# Designing a minibinder for an Azospirillum RelE/ParE toxin

The target is a RelE/ParE family toxin from a type II toxin-antitoxin system of Azospirillum.

Target sequence: MQITVRKLVFAPSARNEILTIATDIHKENPAAVGMWVLNLQETCKKIAAFPRMGRQRDDILPGTFLFPYKKHLIFYEIRDDSVTILHVVHGARNLPDLFPPEDATAE

Starting binder: QEEEEEEEEEDEEEAEKIMKGMEAWLKFLAEMFGEDNKDLREVGRELREIKKKGKPPKKIKKLFRKFLKLIKKLKKEQQ

Predicted complex (target, then binder):
Amino acid sequence: MQITVRKLVFAPSARNEILTIATDIHKENPAAVGMWVLNLQETCKKIAAFPRMGRQRDDILPGTFLFPYKKHLIFYEIRDDSVTILHVVHGARNLPDLFPPEDATAE
Amino acid sequence: QEEEEEEEEEDEEEAEKIMKGMEAWLKFLAEMFGEDNKDLREVGRELREIKKKGKPPKKIKKLFRKFLKLIKKLKKEQQ
Repeated sequence: MQITVRKLVFAPSARNEILTIATDIHKENPAAVGMWVLNLQETCKKIAAFPRMGRQRDDILPGTFLFPYKKHLIFYEIRDDSVTILHVVHGARNLPDLFPPEDATAE
Repeated sequence: QEEEEEEEEEDEEEAEKIMKGMEAWLKFLAEMFGEDNKDLREVGRELREIKKKGKPPKKIKKLFRKFLKLIKKLKKEQQ
């Protein structure tokens, strides 16, 4: 029996968002940033191992899943050999701005 | 003097918190940016050497300033 954990990939948008959040936490409390980053990493690894435990949000973007992490939301997509973290955003963010409609030209 | 010893102990505690935070960031950044970021690997090597050599607080804080500048550079390059 083989249990294969998908590769964890971070999109550029998620990278920027994580760096911004971690930098902001570090400025306020350097001791807190380590735990926040470690717990985020652990959460992302759980997502890669059990990618369907998040909530499917095809209403925002087809194929997108959502998993809460503290005051933030992790958006990701699942591929055959990888999970791509698309966004890590504060739960109060305007979600439609993160995912522009692809079908804007459809009518 | 006793005041100097208290300042050194506070510096060591603050530096250790900075070091542990930087270690966590480096591990996570390596996963995000992969092996092609030589600057992150260099900071990692410098941190490992500092840990082996007694963790001098002034060297930890200096490396952390270098690390923060690198983080800002990485954010701009992701645009």

All structures and binding outcomes here are computed predictions, untested by experiment.

## Binder helices 1 and 3

Does predicted binding go down after the binder mutation Lys75Leu? No, it stays about level. On helix 3, Lys75 packs against the target's Leu19 and Thr20 and hydrogen-bonds to Thr20. Leucine gives up that bond but touches target Asn16 and Leu19, perhaps an even trade. The starting design remains the running best.

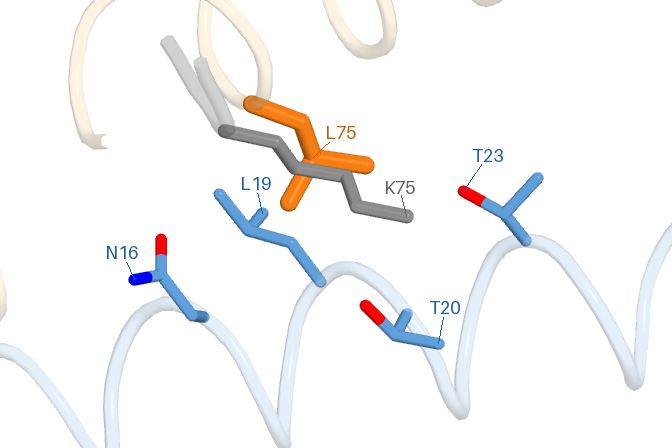
Lys75Leu near target Asn16, Leu19 and Thr20, with the old side chain gray, the new one orange and target residues blue. Each close-up shows one of several predicted models, with close polar atoms joined by dashes; the discussion ignores those that don't recur across predictions.

Is there a predicted penalty from Phe28Met with Phe64Leu? None to speak of, and no bonus either. On helix 1, methionine keeps phenylalanine's contacts with target Phe10, Ile18, Val37, Leu40 and Gln41. On helix 3, leucine still meets target His26. Neither mutation is kept.

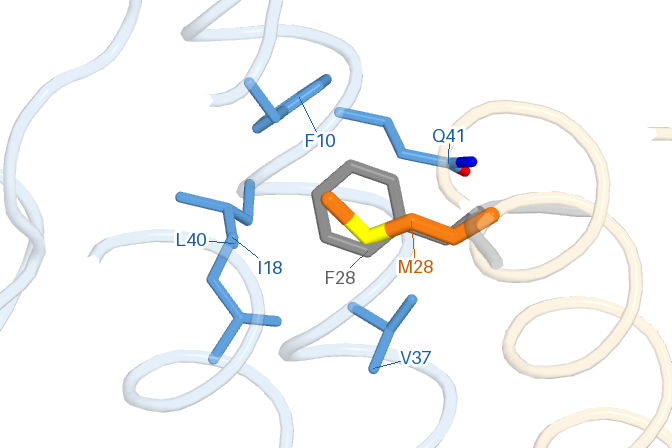
Phe28Met beside target Phe10, Ile18, Val37, Leu40 and Gln41.

Does Glu31Phe with Lys75Arg lose or gain predicted affinity? It gains a great deal. Glu31, on helix 1, hydrogen-bonds to target Gln41, whereas phenylalanine lies against Leu8, Phe10, Gln41, Cys44 and Lys45, plausibly covering a partly hydrophobic patch. Arg75 keeps lysine's contacts and adds a backbone hydrogen bond with target Asn16. The round cannot divide the credit, and both mutations enter the running best.

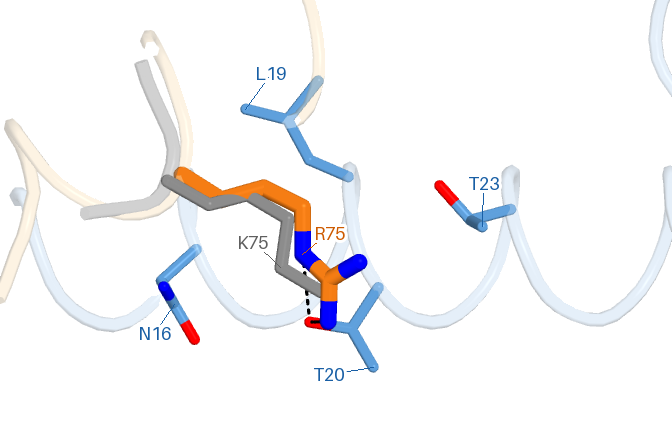
Lys75Arg beside target Asn16, Leu19 and Thr20.

## The margins of the interface

How would Lys17Arg with Leu29Tyr change the modelled interaction? It would weaken it severely. These helix 1 residues only graze the target, Lys17 at Ala31 and Leu29 at Leu19. The variant has no reliable placement on the target, so contacts cannot explain the loss, and the pair is dropped.

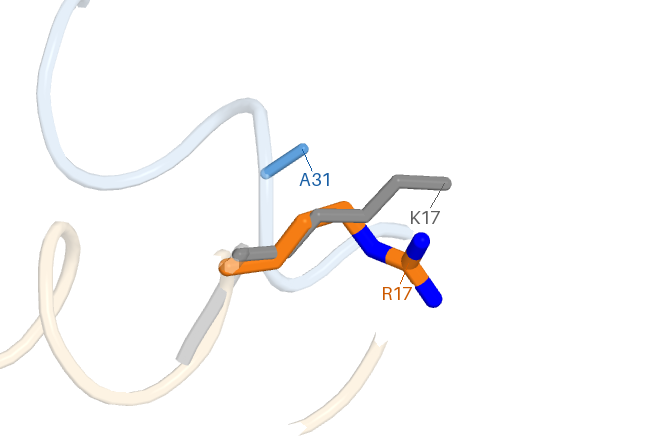
Lys17Arg near target Ala31, with the variant laid onto the earlier design's pose.

Which way does predicted binding move with Phe33Tyr and Leu68Ile? Sharply downward. Tyr33, on helix 1, still rests on target Arg15, and Ile68, on helix 3, sits against target His26, which leucine only brushes. Elsewhere, binder Arg75 loses its bond with Asn16 and binder Gln78 leaves Pro12. Helix 3 may shift, but neither discarded mutation can be singled out.

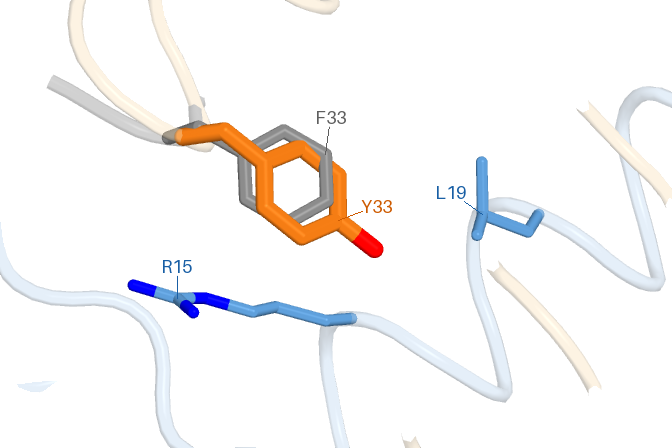
Phe33Tyr near target Arg15 and Leu19.

After Ala24Val, does predicted binding fall? Yes, and alanine stays. Both side chains touch target Gly34 and Leu38 from helix 1, so the contacts offer no explanation. A glycine lets helices approach closely, and branched valine may fit that space less well.

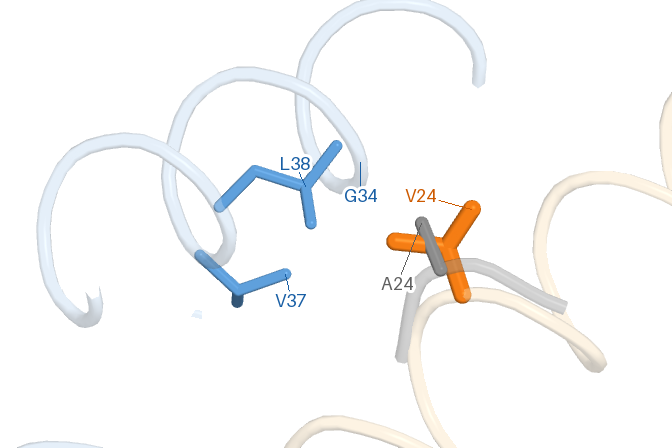
Ala24Val facing target Gly34, Val37 and Leu38.

Do Phe33Trp and Gln78Trp carry a predicted cost? Yes, a large one, and both are set aside. Trp33 keeps target Arg15 and adds Leu19. Near the end of helix 3, Gln78 touches target Pro12, Arg15 and Asn16, but Trp78 reaches only Leu19. Arg75 again loses its Asn16 bond, so two bulky rings may crowd this corner.

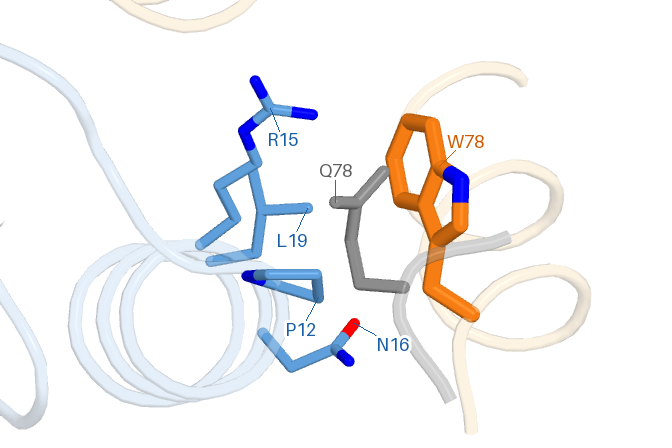
Gln78Trp near target Pro12, Arg15, Asn16 and Leu19.

## The hydrophobic patch and the helix 3 contact

Does Phe28Ser with Arg75Asn gain or lose predicted affinity against the running best? It loses heavily and is dropped. No dependable pose emerges. Serine is probably too small and polar to replace a ring lying on target Ile18, Val37, Leu40 and Gln41, and asparagine has much less reach than arginine. Either could be responsible.

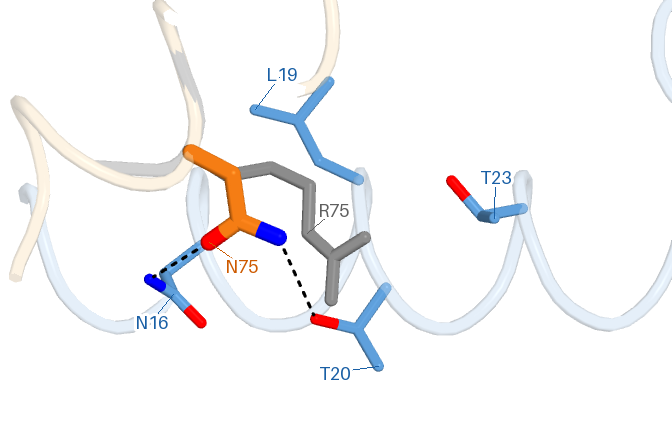
Arg75Asn near target Asn16, Leu19 and Thr20.

What would Phe28His with Arg75Met do to the modelled interaction? It would weaken it greatly, so this pair goes too. The placement is again uncertain. Histidine brings a polar ring to a largely hydrophobic site, and methionine lacks arginine's hydrogen-bonding group, but their effects cannot be separated.

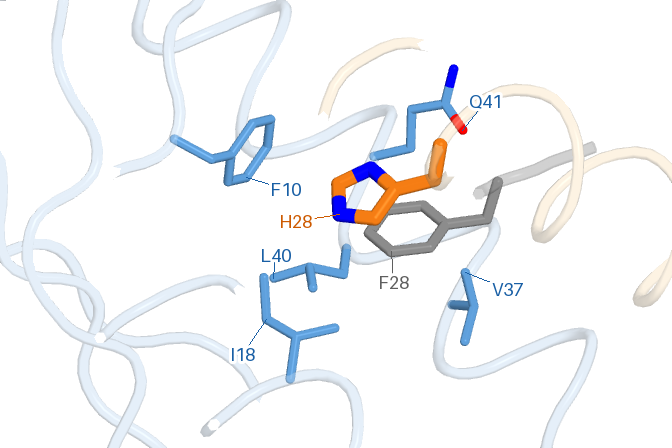
Phe28His near target Phe10, Ile18, Val37, Leu40 and Gln41.

In which direction does Phe31Leu take predicted binding? Steeply down. Leucine keeps target Phe10 and Gln41 but lets go of Leu8, Cys44 and Lys45, and Arg75's bond with Asn16 also disappears. Hydrophobicity alone seems insufficient here, and the broader phenylalanine stays.

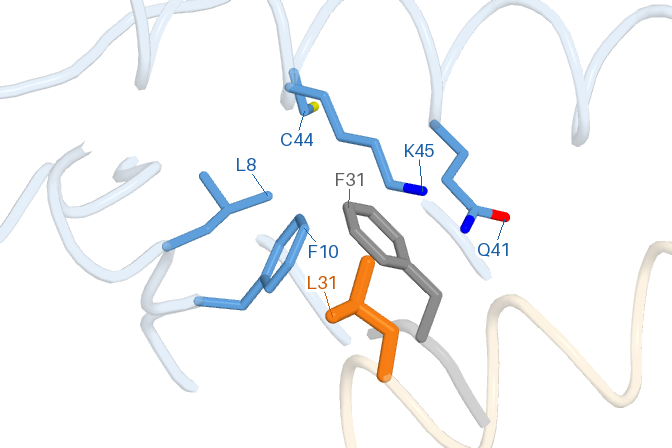
Phe31Leu beside target Leu8, Phe10, Gln41, Cys44 and Lys45.

Is predicted binding lower after Arg75His? Yes, far lower. Histidine still touches target Leu19 and hydrogen-bonds to Thr20, but loses the Asn16 bond and the packing on Thr20. Binder Gln78 also leaves Pro12. Arginine's long, flexible chain probably spans this stretch better, and it is retained.

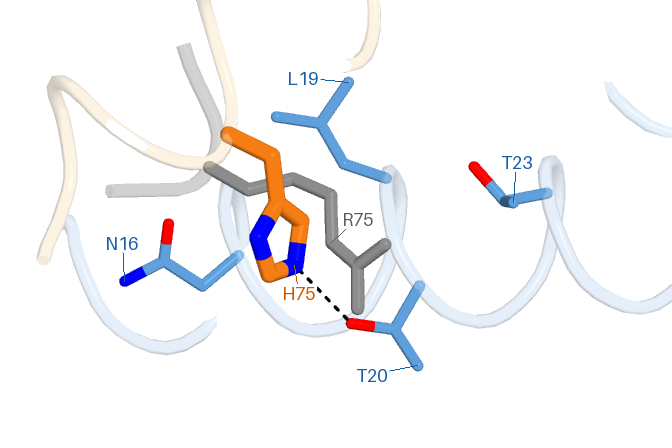
Arg75His beside target Asn16, Leu19 and Thr20.

Any predicted penalty from Phe31Ser with Met32Tyr? Yes, a clear one, and neither is kept. Ser31 makes no lasting contact. Its neighbor Met32 lies on target Phe10, Arg15, Ile18 and Leu19, whereas Tyr32 covers Leu8, Phe10 and Gln41. Tyrosine may partly replace the missing ring, which could explain why the loss is milder than with Phe31Leu.

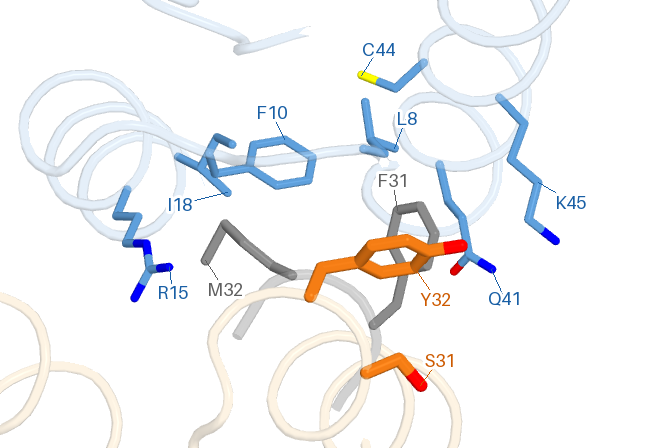
Met32Tyr and Phe31Ser among target Leu8, Phe10, Arg15, Ile18, Gln41 and Lys45.

Does Phe28Met on its own lose or gain predicted affinity? It loses a lot, so Phe28 stays. Methionine holds target Leu40 and Gln41 and picks up Phe10, but leaves Ile18 and Val37. Paired with Phe64Leu in the starting design, it kept both and made little difference. Its fit apparently depends on the surrounding binder residues, which now include Phe31.

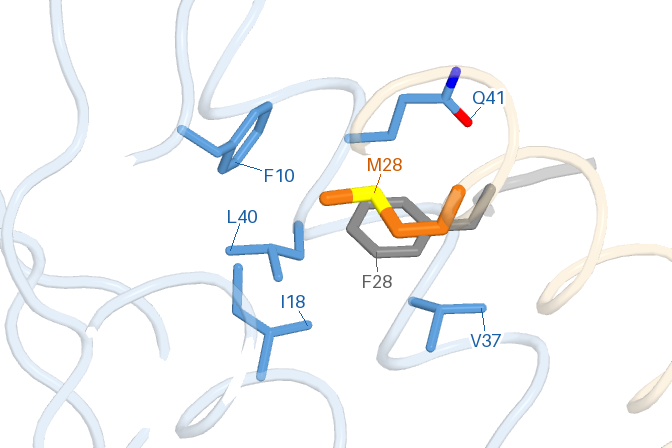
Phe28Met beside target Phe10, Ile18, Val37, Leu40 and Gln41.

## The middle of helix 1 and the tip of helix 3

How would Trp25Phe change the modelled interaction? It would strengthen it, and the mutation joins the running best. Tryptophan touches target Ala22, Thr23, His26 and Val33, while phenylalanine sits on Leu19 and Ala22. Binder Lys17 gains contact with target Pro30, binder Met22 meets His26, and binder Ile18 forms a backbone hydrogen bond with His26, although Ala24 leaves Leu38. The smaller ring may let this end of helix 1 settle closer.

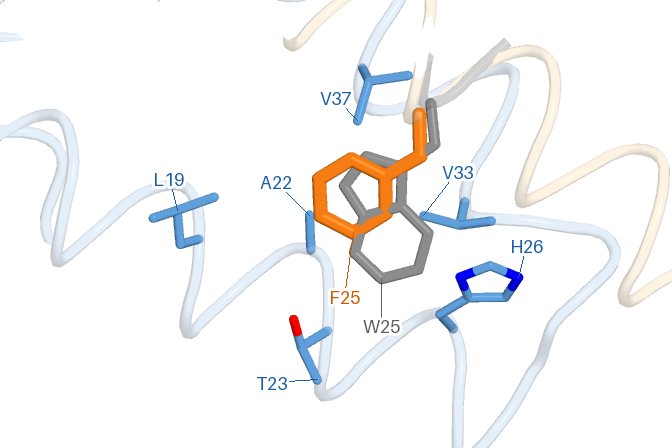
Trp25Phe among target Leu19, Ala22, Thr23, His26 and Val33.

Which way does Ala24Gln move predicted binding? Downward, so alanine remains. Glutamine touches target Gly34 just as alanine does, and the contacts show no cause. Together with the valine result, this suggests there is little use for a larger side chain here.

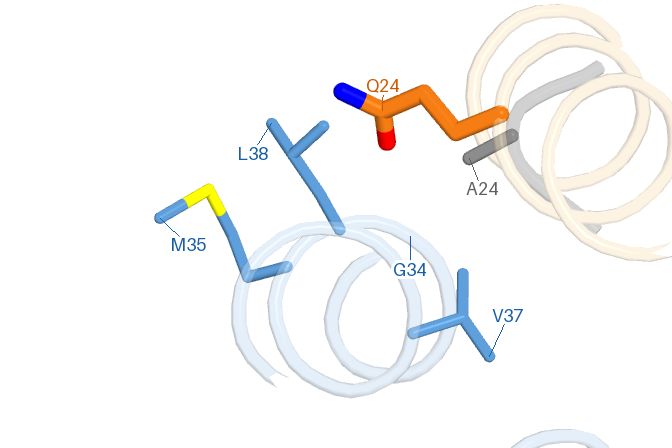
Ala24Gln facing target Gly34, Met35, Val37 and Leu38.

Does predicted binding drop when Ala24Gln comes with Gln78Ser? Yes, sharply, and both are discarded. Gln24 still meets target Gly34. Gln78 rests on target Pro12 and Arg15, but the shorter serine only skims them and Asn16, while Arg75 loses its Asn16 bond. Since Ala24Gln alone costs less, the extra loss points to Gln78Ser.

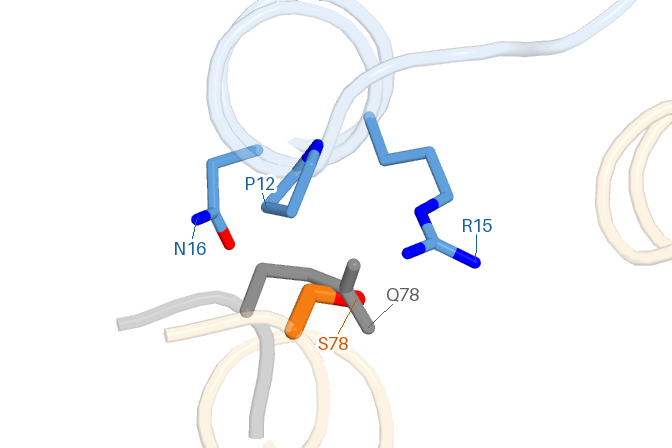
Gln78Ser near target Pro12, Arg15 and Asn16.

## The whole interface

The best design overall carries Trp25Phe, Glu31Phe and Lys75Arg. It is predicted to bind far better than the start, and its interface is modelled with confidence.

Final binder: QEEEEEEEEEDEEEAEKIMKGMEAFLKFLAFMFGEDNKDLREVGRELREIKKKGKPPKKIKKLFRKFLKLIKKLRKEQQ

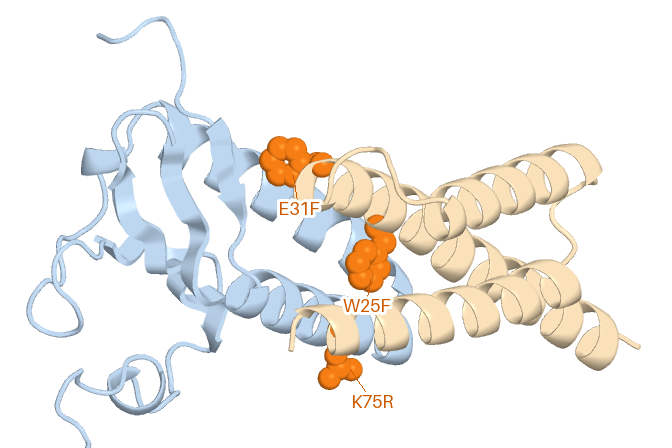
The final complex, with the target pale blue, the binder pale orange and side chains that differ from the start as orange spheres.

The predictions favor a hydrophobic face on binder helix 1. Phe31 covers target Leu8, Phe10, Gln41 and Lys45, Phe28 covers Ile18, Val37 and Leu40, and Met32 lies between Phe10 and Leu19. At position 25, phenylalanine is preferred to tryptophan, and position 24 does best with a small alanine opposite target Gly34.

On helix 3, they favor longer side chains with polar ends: Arg75 along target Asn16, Leu19 and Thr20, and Gln78 against Pro12 and Arg15. They argue against enlarging position 24, replacing the phenylalanines at 28 or 31 with smaller or polar residues, and shortening 75 or 78. Extra bulk at 33 and 78 also looks unfavorable, although that evidence comes only from paired mutations.